Shaping a Minibinder to a Resolvase Surface

An aspartate stands out at this site on a resolvase/recombinase from Enterobacterales: a negative charge between two lysines, at the edge of a hydrophobic patch. The binder is an 84-residue helical protein. All structures and outcomes described here come from computation, not from measurement.

Target sequence: MALLGYARVSTSQQKLDIQIASLKQAGVREDRIFTDKMTGKTDDREGLKKLLARAERDDTIICTKMDRLGRNTADMIKIVDNCYKKGIPLRFLDNHLSTEGIAESI

Starting binder sequence: NDDMARWFAIFFLIVEAEFKEFAENIEDDEELEREFEEYIEEAAYDMLEELEKEHGVPPDEEVVQRLIREGKKLLKKLMKKYRQ

Co-folded model of the target and the binder:
């Protein structure tokens, strides 16, 4: 079981550093934090691709906000659903939400 | 049934997560509620369009309207929770 982190910004390194600090404070090792700096096509999310390829059952993915994962609602649903089916919990620090609440809602 | 229930649960998780962002950027309560209702409607149609692509099942308008109605009920709870 490992904690993996994801951080993404469109422009600001300062905003990226803030997300990284939050992830470290939540217990994520720096070498397990994956980042993207640009938005757009799927090629712009190389950090997310590497994270999802590395994540295994019972690993936990931590982000500050959910909108860091997806470009739109459908994209976010697909990513969350895929992680849920693989048994990979997602946690969103700023919202105090996790996909563990989905199990209780079903 | 299980796939649909899971996608509904994910939808409402997303709605709650996105509401906090909207609330941080919109000070006026009436504007926040109006803008987020539009978001809920767009998100509901987007989700069901994606369900059609993934599973080949045409969206049922009654299902869409139920999803929107439940999302708007959640919005009222979120307004109370975050706009004290």
């Amino acid at each position: 079981m490992a904690l993996l982190g994801y951080a993404r910004v469109s422009t600001s390194q300062q905003k990226l550093d803030i997300q990284i600090a939050s992830l470290k404070q939540a217990g994520v090792r720096e070498d397990r934090i994956f980042t993207d700096k640009m938005t757009g096509k799927t090629d712009d999310r190389e950090g997310l691709k590497k994270l999802l390829a590395r994540a295994e059952r019972d690993d936990t993915i931590i982000c500050t906000k959910m909108d860091r994962l997806g470009r739109n609602t459908a994209d976010m649903i697909k990513i969350v659903d895929n992680c849920y089916k693989k048994g990979i919990p997602l946690r969103f620090l700023d919202n105090h939400l996790s996909t563990e609440g989905i199990a209780e809602s079903i | 049934n299980d796939d649909m229930a899971r996608w509904f649960a994910i939808f409402f998780l997303i709605v709650e997560a996105e509401f906090k962002e909207f609330a941080e950027n919109i000070e006026d309560d009436e504007e926040l509620e109006r803008e987020f209702e539009e978001y809920i409607e767009e998100a509901a149609y987007d989700m069901l369009e994606e369900l059609e692509k993934e599973h080949g099942v045409p969206p049922d308008e009654e299902v869409v309207q139920r999803l929107i109605r439940e999302g708007k009920k959640l919005l009222k709870k979120l307004m109370k929770k975050y706009r004290q």

That aspartate is the target's D81, which R6 and W7 of the binder's first helix both engage. Further along this helix, I10, L13 and I14 cover the patch, including target M66, I77, V80 and L97. The binder's second helix lies against target T73, A74, I77 and K78. Each design below makes replacements in the best design so far and is compared with it.

1. R6Y+A17W+E50W comes out far behind in the prediction. No reliable binding arrangement emerges. The replacements remove two salt bridges, from R6 to target D81 and from E50 to target K78, and put a large ring where A17 meets target M66. Lost charge pairing and crowding are both plausible causes.

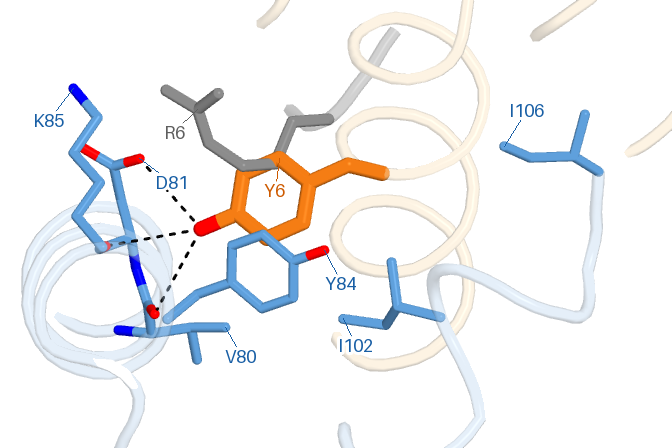
R6Y is shown with target D81, Y84 and K85, with the old side chain in gray, the new one in orange and target residues in blue. Here and below, any dashes link polar atoms that lie close in one sampled model; the discussion ignores those that don't recur across predictions.

2. With I10M+E16A, predicted affinity is much lower. The model cannot place the binder with confidence. In the first helix, branched I10 had fitted against target I77, V80 and D81, and E16 against target L97. Flexible methionine and short alanine may fill those spaces poorly.

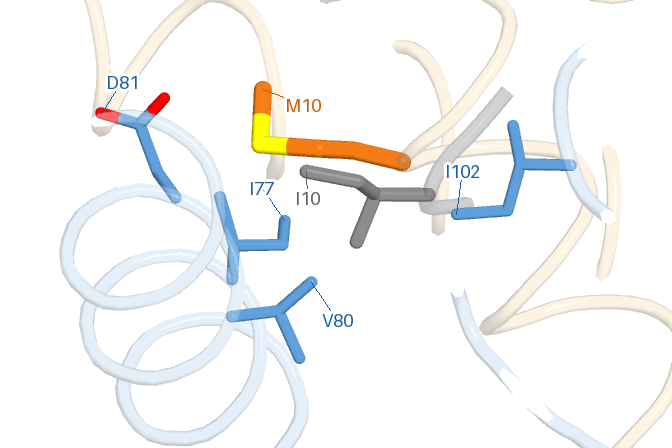
I10M is shown beside target I77, V80 and D81.

3. E16M+E21A+D46N ranks far worse. The position of the binder is again uncertain. E21A removes a salt bridge to target K65, E16M alters the side chain beside target L97, and D46N changes a second-helix residue that only grazed target A74. Their effects cannot be separated.

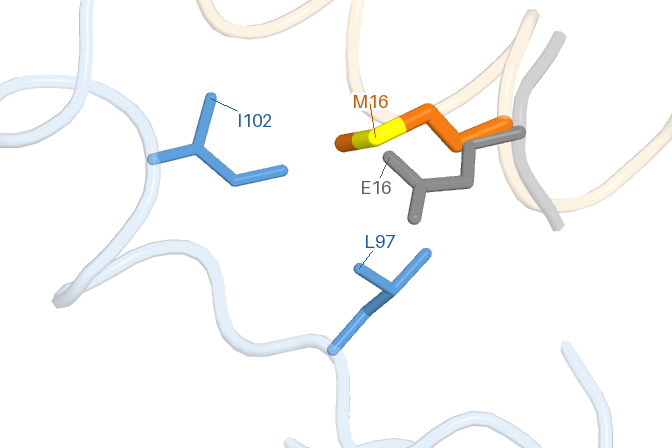
E16M is shown near target L97 and I102.

4. E18W+A43Y is predicted to diminish binding greatly. No dependable complex is modelled. E18 had only brushed target D67 and M76, while A43 of the second helix sat against target T73, where an aromatic ring may lack room.

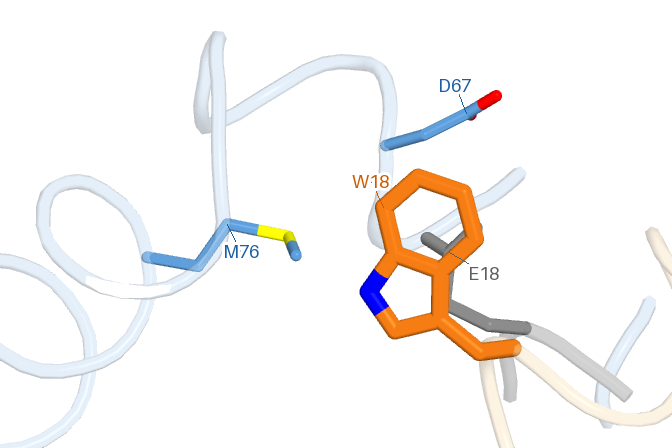
E18W is shown near target D67 and M76.

5. For E18I+A43H+D46L, the modelled interaction gets weaker. H43 keeps the contact with target T73 and adds a hydrogen bond to it, but neither I18 nor L46 finds a steady partner. Elsewhere, the binder's E21 loses its salt bridge to target K65 and its I14 leaves target M76. These losses may outweigh the new bond.

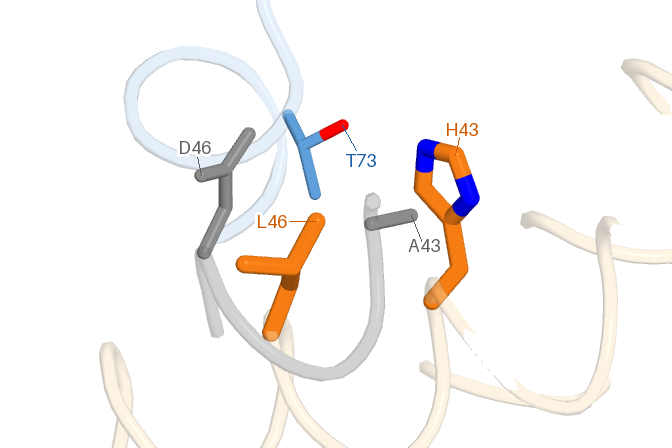
A43H and D46L are shown with target T73.

6. E42S+E50Y comes out far ahead in the prediction. Both replacements lie in the second helix, where position 42 has no steady target contact before or after. E50 had touched target A74 and paired with target K78. Y50 gives up that salt bridge but lies against target I77, K78 and D81 and hydrogen-bonds to D81, as the binder's H55 now does too. Tyrosine probably suits this mixed surface by offering both a broad ring and a hydroxyl, although it is not tried alone. Both replacements are carried forward.

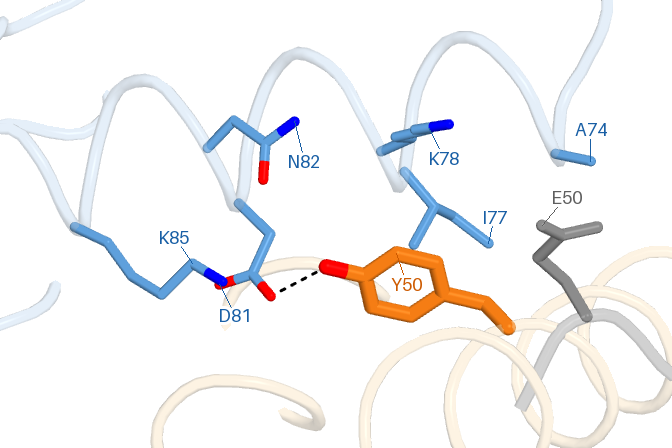
E50Y is shown among target A74, I77, K78 and D81.

7. E24D+Y50R+E54W makes the modelled interaction much weaker. The shorter D24 no longer reaches target K65, and W54 touches target K78 without the former salt bridge. R50 contacts only target A74, and the hydrogen bonds from binder positions 50 and 55 to target D81 vanish. Several polar links thus go at once.

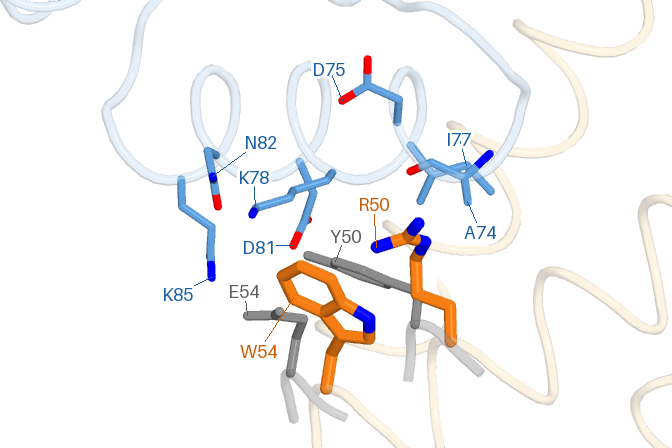
Y50R and E54W are shown with target A74, I77, K78 and D81.

8. Predicted affinity is lower for R6E+A9M. Reversing the charge at position 6 creates a salt bridge to target K85 but sets an acid beside target D81, which also loses its hydrogen bond from the binder's W7. M9 touches target I102 just as alanine did. The result suggests that D81 is the more valuable charge partner.

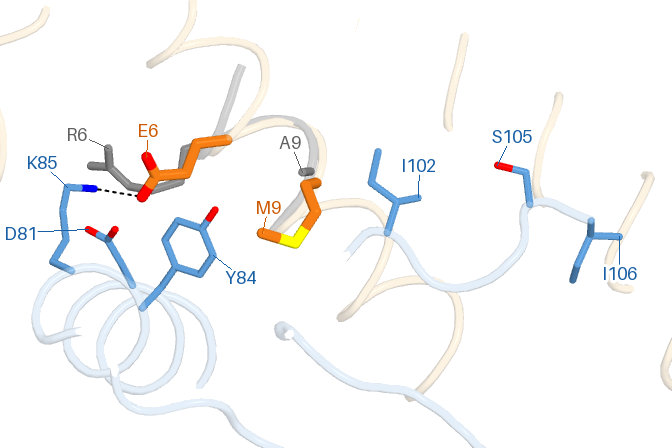
R6E and A9M are shown with target D81, Y84, K85 and I102.

9. K20R+Y50T ranks much worse. K20 had hydrogen-bonded to the backbone of target D94 and rested on target N95, whereas R20 only skims this loop. T50 retains contact with target I77 but not with K78 or D81. Threonine has a hydroxyl, but apparently lacks the reach of tyrosine.

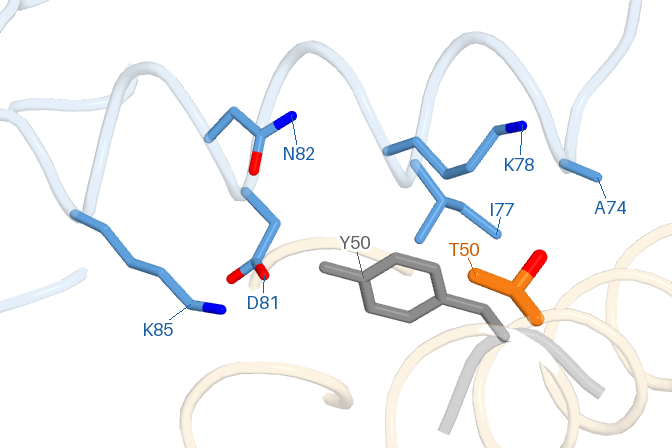
Y50T is shown with target I77, K78 and D81.

10. R6F+I10V falls far behind in the prediction. F6 lies against target Y84 and I102 but cannot form a salt bridge. The smaller V10 keeps target V80 and loses D81, to which the binder's W7 also stops hydrogen-bonding. Nonpolar contact seems a poor substitute for these links to the aspartate.

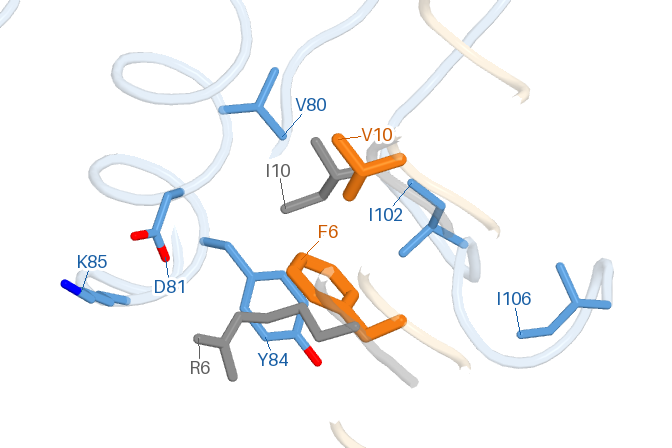
R6F and I10V are shown with target V80, D81, Y84 and I102.

11. L13Q+E18D+E54F is predicted to diminish binding sharply. The model settles on no trustworthy placement. L13 had nestled among target M66, L97, S98 and T99, a largely nonpolar setting that probably suits glutamine poorly. The design also shortens the side chain touching target M76 and removes the salt bridge from E54 to target K78.

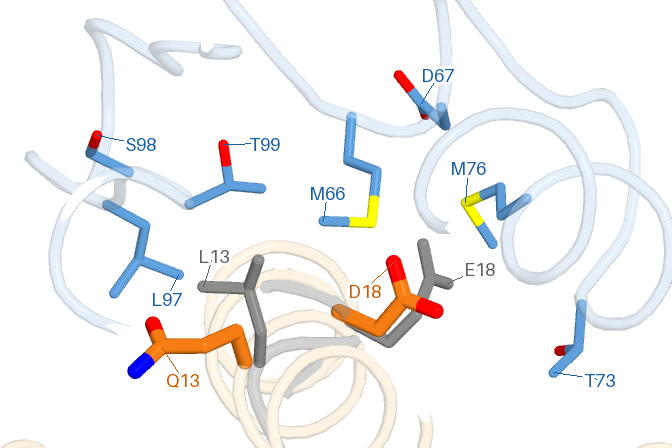
L13Q and E18D, laid onto the earlier design's pose, are shown with target M66, M76, L97 and T99.

12. W7R+E18L leaves predicted affinity essentially unchanged. R7 turns the hydrogen bond to target D81 into a salt bridge, and L18 touches target M66 as well as M76. However, the binder's L13 loses target M66 and its E21 loses the salt bridge to target K65. Gains and losses may cancel, and neither replacement is kept.

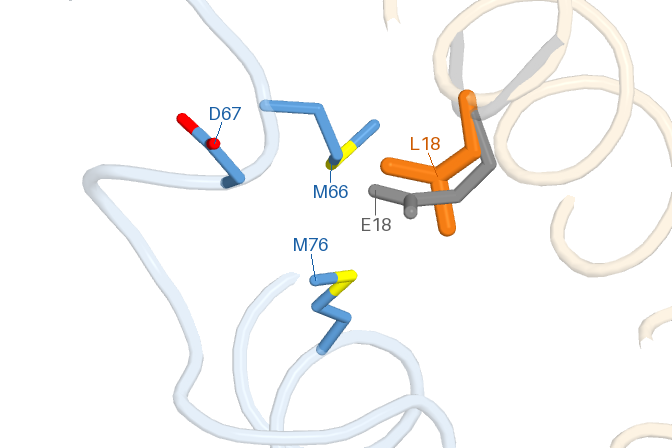
E18L is shown beside target M66, D67 and M76.

13. With L13M+E16D, the design ranks worse. M13 trades target S98 for V80 while keeping M66, L97 and T99, and D16 still touches target L97. So small a change in contacts does not explain the outcome.

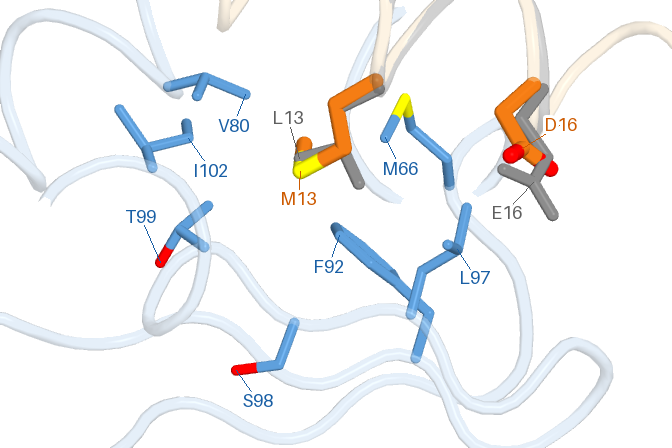
L13M and E16D are shown with target M66, V80, L97 and T99.

14. E16K+K20F is predicted to boost binding. K16 rests against target L97, as glutamate did. F20 keeps the contact with target N95 but forfeits the hydrogen bond to the backbone of target D94. The contacts offer no clear reason for the gain, though a ring may cover the loop better than a lysine chain. Both replacements are carried forward.

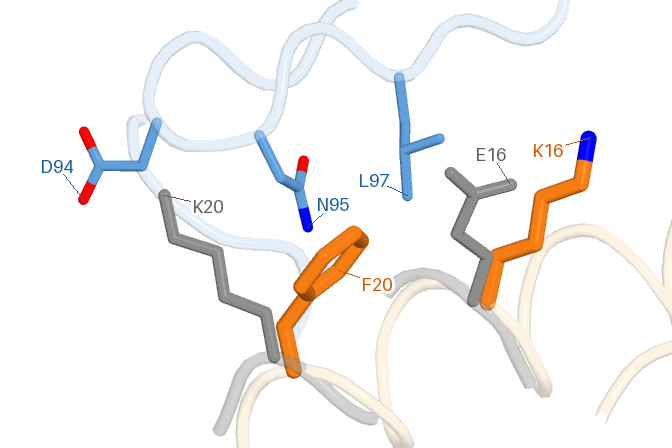
K20F and E16K are shown with target D94, N95 and L97.

15. For L13F+E18M+E31R, the modelled interaction gets stronger. F13 keeps all of leucine's partners and also reaches target F92 and I102. M18 touches target M66 in addition to M76, while position 31, in the second helix, remains without steady contact. The binder's E21 exchanges its salt bridge to target K65 for a hydrogen bond to the backbone of target M66. Fuller coverage of the hydrophobic patch is a likely explanation, but no single replacement can be credited. All three are carried forward.

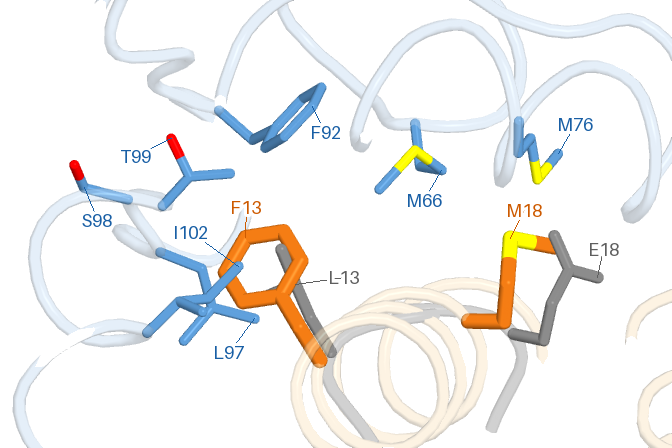
L13F and E18M are shown with target M66, M76, F92, L97 and I102.

16. R6H+M47V comes out behind in the prediction. H6 keeps contact with target Y84 but offers D81 only a hydrogen bond in place of a salt bridge. V47, in the second helix, still touches target I77. The binder also loses the hydrogen bond from W7 to target D81 and the salt bridge from E54 to target K78, so weaker polar anchoring may be responsible.

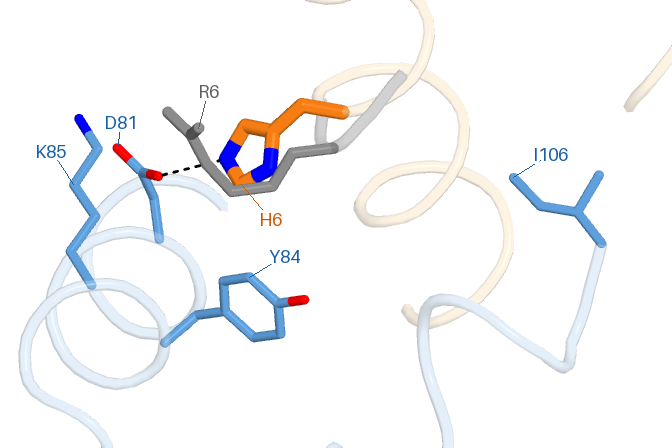
R6H is shown with target D81, Y84 and K85.

Design 15 is the best overall. It carries L13F+E16K+E18M+K20F+E31R+E42S+E50Y, has a confidently modelled interface and ranks far better than the starting binder.

Final binder sequence: NDDMARWFAIFFFIVKAMFFEFAENIEDDERLEREFEEYIESAAYDMLEYLEKEHGVPPDEEVVQRLIREGKKLLKKLMKKYRQ

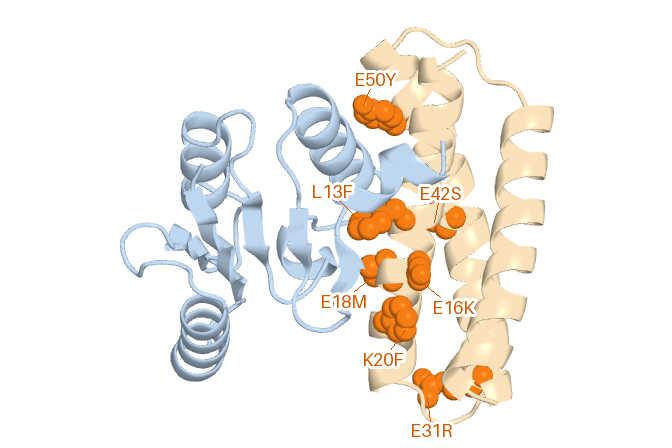
The final complex is shown with the target in pale blue, the binder in pale orange and the side chains that differ from the start as orange spheres.

The predictions favor a binder that surrounds target D81 with complementary groups: arginine at position 6 for a salt bridge, tyrosine at 50 for a hydrogen bond and ring contact, and further hydrogen bonds from W7 and H55. Over the hydrophobic patch, they favor isoleucine at 10, a large nonpolar ring at 13 and methionine at 18, with K16 and F20 beside target L97. At the margins, the best design keeps glutamates at 24 and 54 to pair with target K65 and K78.

The predictions argue against replacing R6 or Y50, shrinking I10, making position 13 polar, and putting bulky rings at 17 or 43. Because every design combines replacements, these preferences are inferences, best supported at positions 6 and 50, where several alternatives are tried.